The starting design is a helical minibinder of 119 residues, set against human Protein Hikeshi (HIKESHI). A structure prediction model generates all the structures and binding outcomes described here, and none has been measured.

Target sequence: MFGCLVAGRLVQTAAQQVAEDKFVFDLPDYESINHVVVFMLGTIPFPEGMGGSVYFSYPDSNGMPVWQLLGFVTNGKPSAIFKISGLKSGEGSQHPFGAMNIVRTPSVAQIGISVELLDSMAQQTPVGNAAVSSVDSFTQFTQKMLDNFYNFASSFAVSQAQMTPSPSEMFIPANVVLKWYENFQRRLAQNPLFW

Starting binder sequence: TPYAKAMLLRWRAILYRKRGDLEKAIEKLEEALRLNPKDPYAYLSLGKIYRRKGELEKAKEAFERAIEINPDSYLAWYRLARLYEEEGDTEEALKELEEAYELSPENEEIKKELERLEK

In silico complex, binder last:
């Protein structure tokens, strides 16, 4: 479905679905975040003619959410890097998350993804400096890192039916994340562009 | 997988709904429900579509099915409350809206609607 990555943090791949067409990621300690990567996991593409509008929300001084349109993800551009360090000044955008269950915890921001018609998205204007123009190599690195992690971790998944009465759950052995991290670091040290 | 195909069908129904082709949207949602019968988001979509068509009893049935599947979803309760309000049944609208509020007490939209209806 969707993923959200902040440098120095574990990737988030379990967006909270808050409506049939809306998904949210929580970003604790958002004041320390300069960039966020939003991407499609590649298993479920948008239907033709649809895409995702990506929003950033932070609590203002009164705890009220301020929503800002960062940009878009589509099947043709399945990942994007957004600069959020300059967006904490309170410029709001029109947004579709009004009646959603939006967490208002201090110091926690949110990334919202709204599945929309491409024609509707073309009429929307992101906030002025959210998109990073030199994104190609970082975006490619991020996508390859996520594909590499997903493929590695998935090879160790065990059946939920074997471990619990609820067959809808998947489990990964605890050391798989560490094995992946060590392998990825080693390969990156040998060739920073191996991805 | 059947679940991935059901999700794609549900997303195609969103496409048809947003383009105004409500009949095709219903068709895709019914197809998705044959693959995943306990999908609360498919019923939420059906309820929204039936409300747009003016078929309020079918819309209520769809939202009630979404509540039956996931009673912790404030959105299903909230949308059901809005249907009762549209019918002029303020007493039942308040009942459903209170359920939505208990599930999401920090939701300002729900709180605002509760205050409005209690006047």
């Amino acid at each position: 479905m969707f993923g959200c990555l902040v440098a120095g943090r574990l990737v988030q791949t379990a967006a909270q679905q808050v409506a049939e067409d809306k998904f949210v990621f929580d970003l604790p300690d958002y004041e320390s975040i300069n960039h966020v990567v939003v991407f499609m996991l590649g298993t479920i593409p948008f239907p033709e003619g649809m895409g995702g509008s990506v929003y950033f929300s932070y609590p203002d001084s009164n705890g009220m959410p301020v929503w800002q349109l960062l940009g878009f993800v589509t099947n043709g551009k399945p990942s994007a890097i957004f600069k959020i360090s300059g967006l904490k000044s309170g410029e709001g955008s029109q947004h579709p998350f009004g009646a959603m269950n939006i967490v208002r915890t201090p110091s926690v921001a949110q990334i919202g993804i709204s599945v929309e018609l491409l024609d509707s998205m073309a009429q929307q204007t992101p906030v002025g400096n959210a998109a990073v123009s030199s994104v190609d190599s970082f975006t490619q690195f991020t996508q390859k890192m996520l594909d590499n992690f997903y493929n590695f971790a998935s090879s160790f998944a065990v059946s939920q039916a074997q471990m619990t009465p609820s067959p809808s759950e998947m489990f990964i052995p605890a050391n798989v994340v560490l094995k992946w991290y060590e392998n990825f670091q080693r390969r990156l040290a040998q060739n920073p562009l191996f991805w | 997988t059947p679940y991935a195909k059901a999700m794609l069908l549900r997303w195609r129904a969103i496409l048809y709904r947003k383009r105004g082709d409500l009949e095709k949207a219903i068709e895709k949602l019914e197809e998705a429900l044959r693959l995943n019968p306990k999908d609360p988001y498919a019923y939420l979509s059906l309820g929204k579509i039936y409300r747009r068509k003016g078929e309020l009893e079918k819309a209520k049935e769809a939202f009630e099915r979404a509540i039956e599947i996931n009673p912790d979803s404030y959105l299903a309760w909230y949308r059901l409350a809005r249907l009762y309000e549209e019918e002029g049944d303020t007493e039942e609208a308040l009942k459903e809206l209170e359920e939505a509020y208990e599930l999401s007490p920090e939701n300002e939209e729900i709180k605002k609607e509760l205050e409005r209806l209690e006047k």

On binder helix 1, Trp11 lies among the target's nonpolar Met1, Phe2, Phe23, Phe46, Pro47 and Val115. Beside it, binder Met7 and Leu8 cover target Ile44, and binder Ile14 and Leu15 meet target Met50. Salt bridges join binder Arg17 and Lys18 to target Asp21, and binder Lys48 and Arg79 to target Glu20. Binder Tyr41 hydrogen-bonds to the backbone of target Gln17, while binder Tyr74, Ser104 and Asn107 hydrogen-bond to the target loop spanning Ala99 to Asn101.

The first mutant combines R51K, Y74P and S104A, and is predicted to bind about as strongly as the starting design. Proline in helix 5 gives up the tyrosine's hydrogen bonds and rests only against target Asn101, while alanine lacks the hydroxyl that bonded to that residue. Binder position 51 makes no lasting contact in either form. A new bond from binder Asn107 to the backbone of target Gly98 may offset the losses. The starting design is retained.

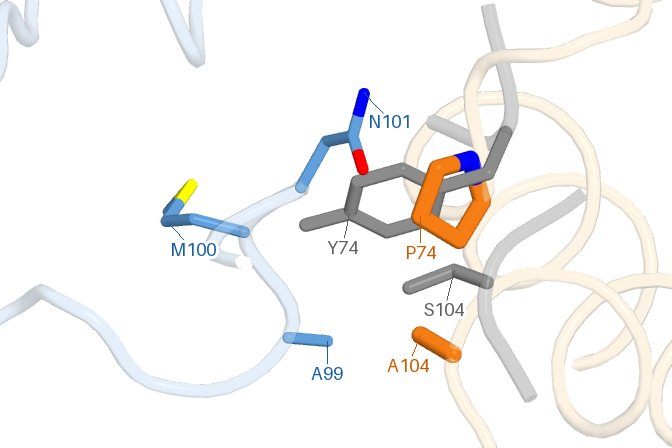
Y74P and S104A beside target Ala99, Met100 and Asn101, with old side chains in gray, new ones in orange and target residues in blue. Here and below, any dashes link polar atoms that lie close in one sampled model; the text goes by what most predictions agree on, which may be fewer bonds.

According to the model, A4V with L8F likely diminishes binding. Both enlarge nonpolar side chains on helix 1: Val4 reaches target Ile44, and Phe8 lies against it as the leucine did. Further along, binder Ile14 leaves target Met50 and binder Arg17 loses its bridge to target Asp21. The added bulk may shift the helix, though neither mutation can be blamed alone. Both are dropped.

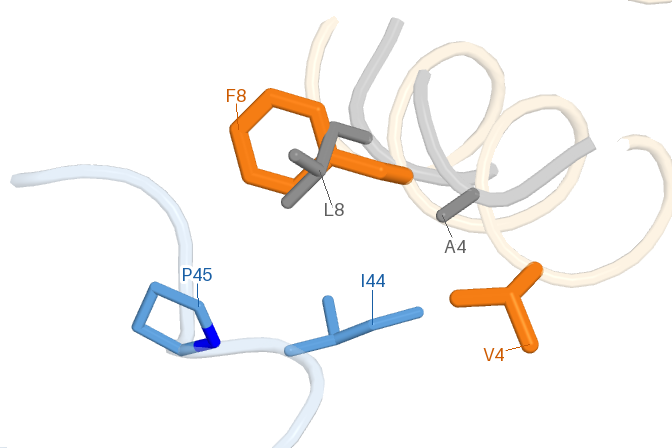
L8F and A4V near target Ile44 and Pro45.

With R10M and E108W in place, the starting design is expected to be outperformed as a binder. Binder Arg10 only grazes target Gln17 and Glu20, and methionine there has no persistent partner. On helix 7, Trp108 exchanges the glutamate's salt bridge with target Arg104 for nonpolar contact with target Met64. This comparison cannot divide the credit between the mutations, and the pair is carried forward in the best design so far.

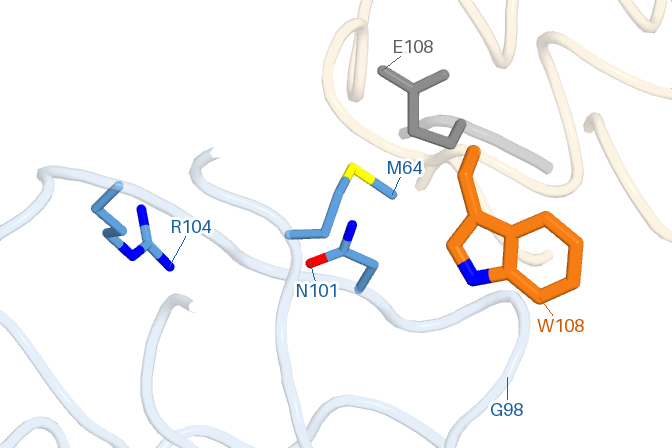
E108W with target Met64, Gly98, Asn101 and Arg104.

After the reversion W108E, the binder is predicted to engage the target about as readily as before. The glutamate leaves target Met64 and only brushes target Ala99. Because this mutant differs from the start by R10M alone, the earlier gain probably comes from that mutation, although its contacts do not show why. The best design so far keeps Trp108.

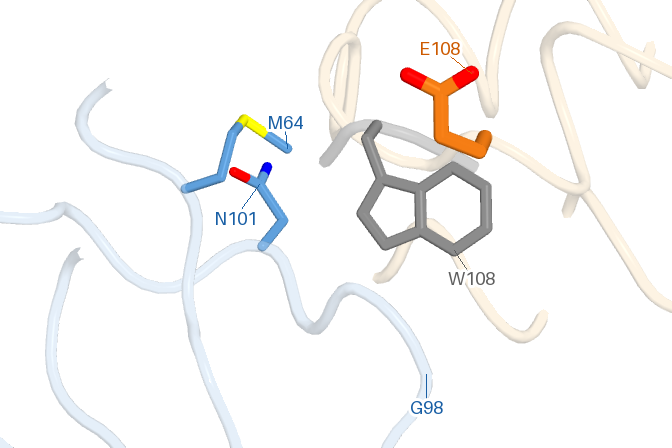
W108E with target Met64, Gly98 and Asn101.

In the N107W mutant, the binder's modelled hold on the target is far weaker. Asn107, in the loop before helix 7, sits against target Ala99 and hydrogen-bonds to its backbone. With tryptophan, the model cannot place the binder reliably, so no new contacts can be read. A small polar amide plausibly suits this stretch of backbone where a bulky ring cannot fit. Asn107 stays.

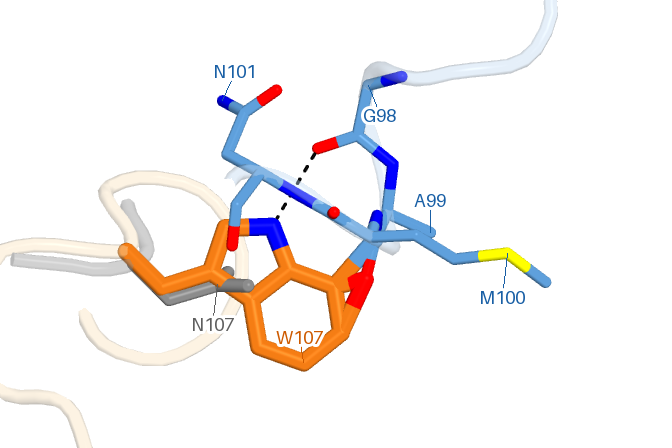
N107W and the target loop from Gly98 to Asn101.

The S45N mutant is computed to bind about as strongly as the best design so far. On helix 3, the longer asparagine settles against target Glu20, which serine scarcely reaches. Binder Met7 and Arg12 gain contact with target Phe23 and Pro47, respectively, but the salt bridges to target Asp21 disappear. These changes may cancel, and the mutation is not kept.

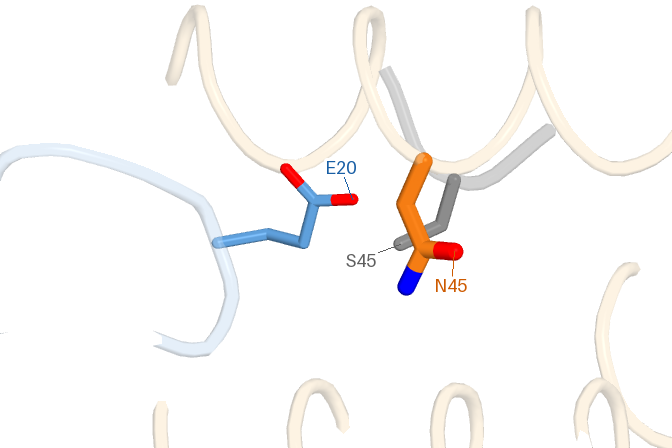
S45N beside target Glu20.

From what the model says, E55K likely has little effect on binding. This binder loop position stays clear of the target with either charge, which probably explains why the reversal is tolerated. Elsewhere, binder Lys18 trades contact with target Met50 for a salt bridge to target Glu116. Glu55 is retained.

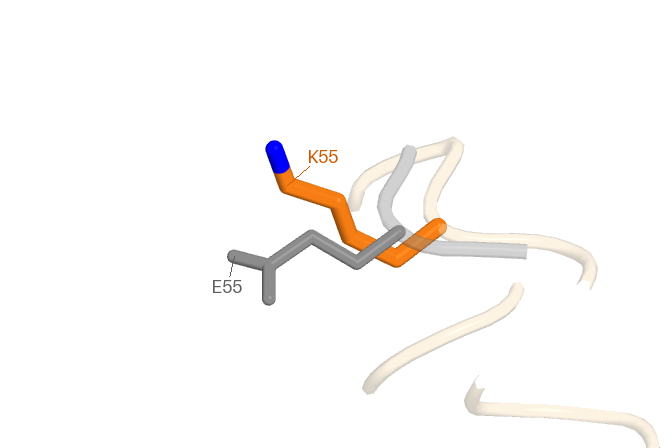
E55K on the binder, with no target residue close enough to draw.

If E99K and W108E are made together, the mutant is predicted to outperform the best design so far. Binder Glu108 now lies against target Met64, as the tryptophan did, while binder position 99, on helix 6, has no steady partner before or after. Since W108E alone is neutral, the gain points to E99K, at least alongside Glu108. Direct contacts do not explain it, though a more positive binder might better complement the acidic target residues at this site. The improvement comes despite loss of the bridges to target Asp21. This mutant, which amounts to the start plus R10M and E99K, becomes the best design so far.

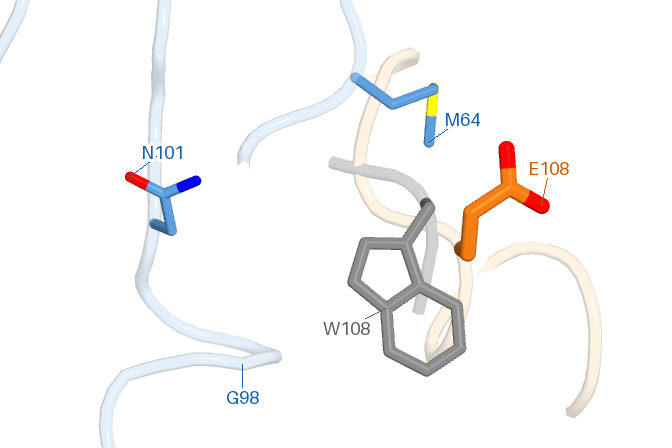
W108E near target Met64, Gly98 and Asn101.

Given A4V, E55D, Y74P and S104A, the binder is expected to bind the target less readily. Pro74 forfeits the backbone hydrogen bonds to target Ala99 and Met100 and touches Asn101 instead, and Ala104 loses the serine's faint contact with target Ile102. Binder Val4 stays on target Ile44, but binder Met7 and Trp11 both leave it. Asp55 remains outside the interface. Loosening at both target loops could account for the decline, and the set is discarded.

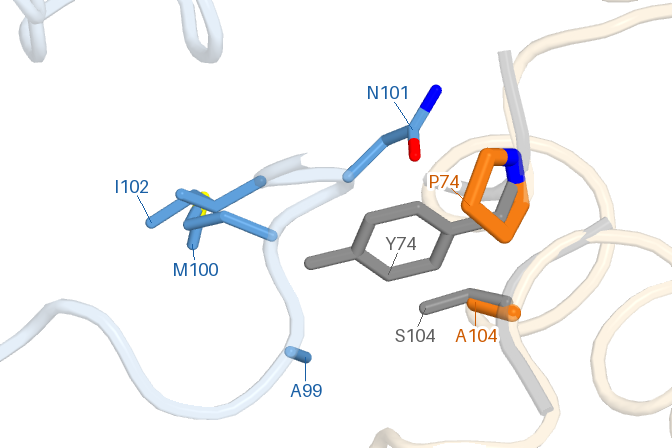
Y74P and S104A with target Ala99, Met100, Asn101 and Ile102.

With Y74P alone, the computed hold on the target is essentially unchanged. Proline again replaces the tyrosine's hydrogen bonds with a contact to target Asn101, while binder Thr1 and Tyr3 find target Ser159 and Val158, respectively. The tyrosine's bonds therefore appear dispensable, or at least replaceable. The best design so far keeps Tyr74.

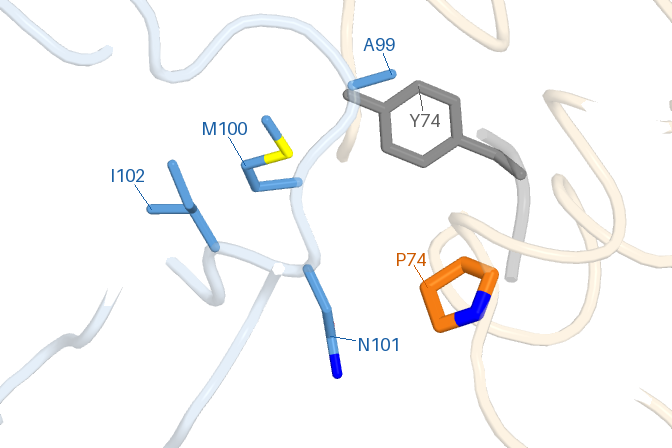
Y74P beside the target loop from Ala99 to Ile102.

The mutant pairing A4V with Y74P is predicted to bind about as well as the best design so far. Val4 only skims target Thr43 and Ile44, Pro74 meets target Asn101, and the bridges to target Asp21 return. The pair is not adopted, but its neutrality suggests that the decline seen with E55D and S104A added depends on one or both of those, perhaps only in combination. Tolerance of Val4 also casts suspicion on L8F in the earlier pairing, although the backgrounds differ.

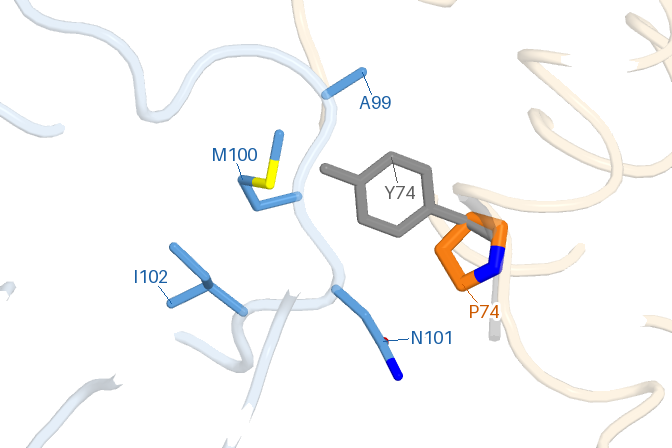
Y74P with target Ala99, Met100, Asn101 and Ile102.

If K5R, R51K, E55K and E108W are introduced, the best design so far is expected to be roughly matched. Binder positions 5, 51 and 55 have no sustained contact with the target, and Trp108 meets the same target Met64 that glutamate already touches. The larger ring seems to add little there. None of these mutations is taken forward from this mutant.

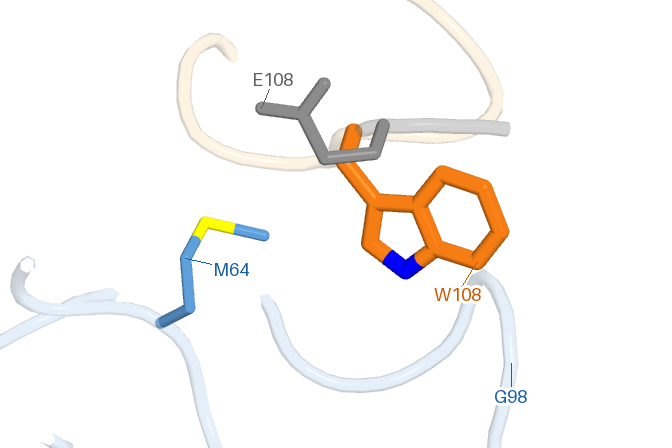
E108W beside target Met64 and Gly98.

Carrying E31K, L83V and E108W, the modelled binder engages the target much as before. Position 31 on helix 2 and position 83 on helix 5 lie off the interface, and position 108 again rests on target Met64 with either side chain. Binder Glu106 gains a hydrogen bond to target Asn101, possibly balanced by lost contacts with target Met1, Val18 and Met100. The best design so far is unchanged.

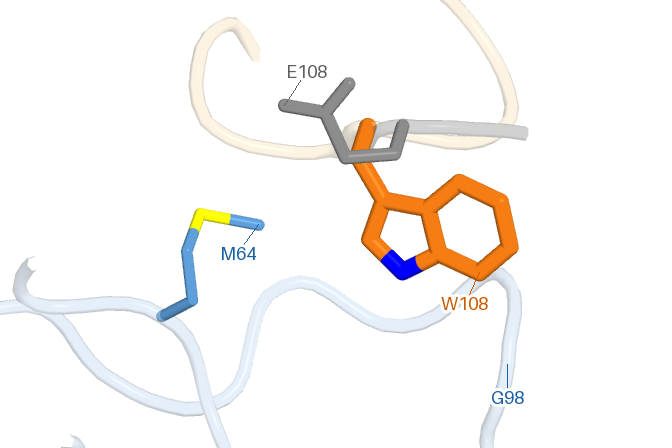
E108W with target Met64 and Gly98.

In the mutant with L8M and R51K, the predicted hold on the target is slightly stronger. Binder Leu8 makes only glancing contact with target Ile44 and Pro45, whereas Met8 lies against Pro45. Lys51, like the arginine, has no stable partner. Binder Glu106 also gains contact with target Arg104, and binder Leu75 leaves target Met100. A flexible, unbranched methionine may follow the target loop better than leucine or phenylalanine, but L8M is not tested alone, so the small gain belongs to the pair. Both are kept.

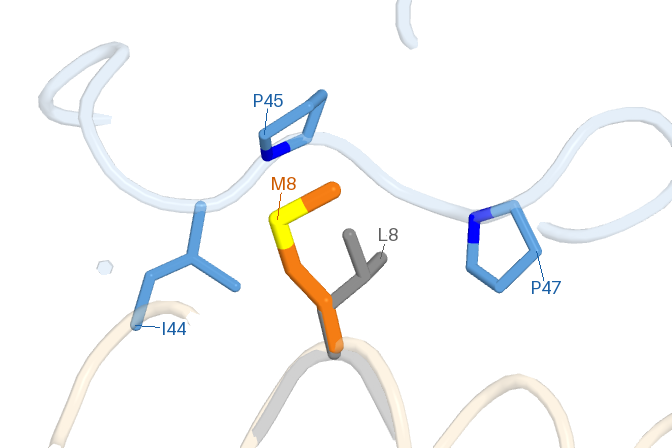
L8M near target Ile44, Pro45 and Pro47.

This last mutant is the best design overall, differing from the start by L8M, R10M, R51K and E99K. It is predicted to bind far better than the starting design, with moderate confidence in the modelled interface.

Final binder sequence: TPYAKAMMLMWRAILYRKRGDLEKAIEKLEEALRLNPKDPYAYLSLGKIYKRKGELEKAKEAFERAIEINPDSYLAWYRLARLYEEEGDTEEALKELEKAYELSPENEEIKKELERLEK

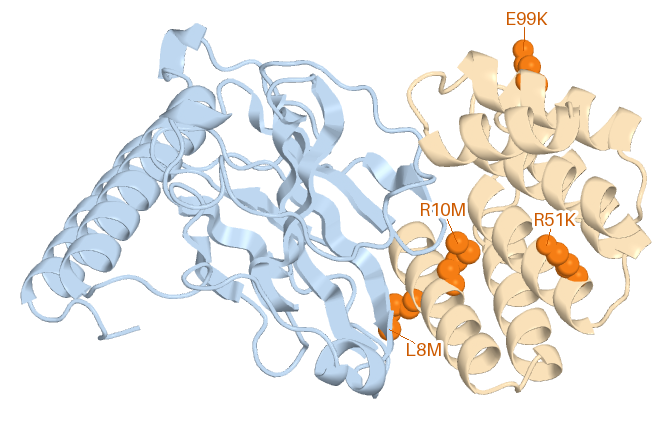
The whole final complex, with the target in pale blue, the binder in pale orange and side chains that differ from the start as orange spheres.

The predictions favor a binder that covers Hikeshi's nonpolar patch with a large aromatic residue at position 11, flanked by Ala4, Met7, Met8, Ile14 and Leu15. Binder Tyr41 and Leu75 cover the target strand around Ala19, and positive side chains at 48 and 79 pair with target Glu20. Apart from positions 4 and 8, these roles rest on modelled contacts and are untested by mutation. At binder position 107, small polar asparagine is strongly preferred to tryptophan against the target backbone near Gly98 and Ala99. Positions 74 and 108 are more permissive, and bridges to target Asp21 appear optional. Away from direct contact, the predictions favor methionine at binder position 10 and lysine at 99, for reasons the structures leave open. They disfavor a bulky ring at 107, valine and phenylalanine together at 4 and 8, and the combination of A4V, E55D, Y74P and S104A.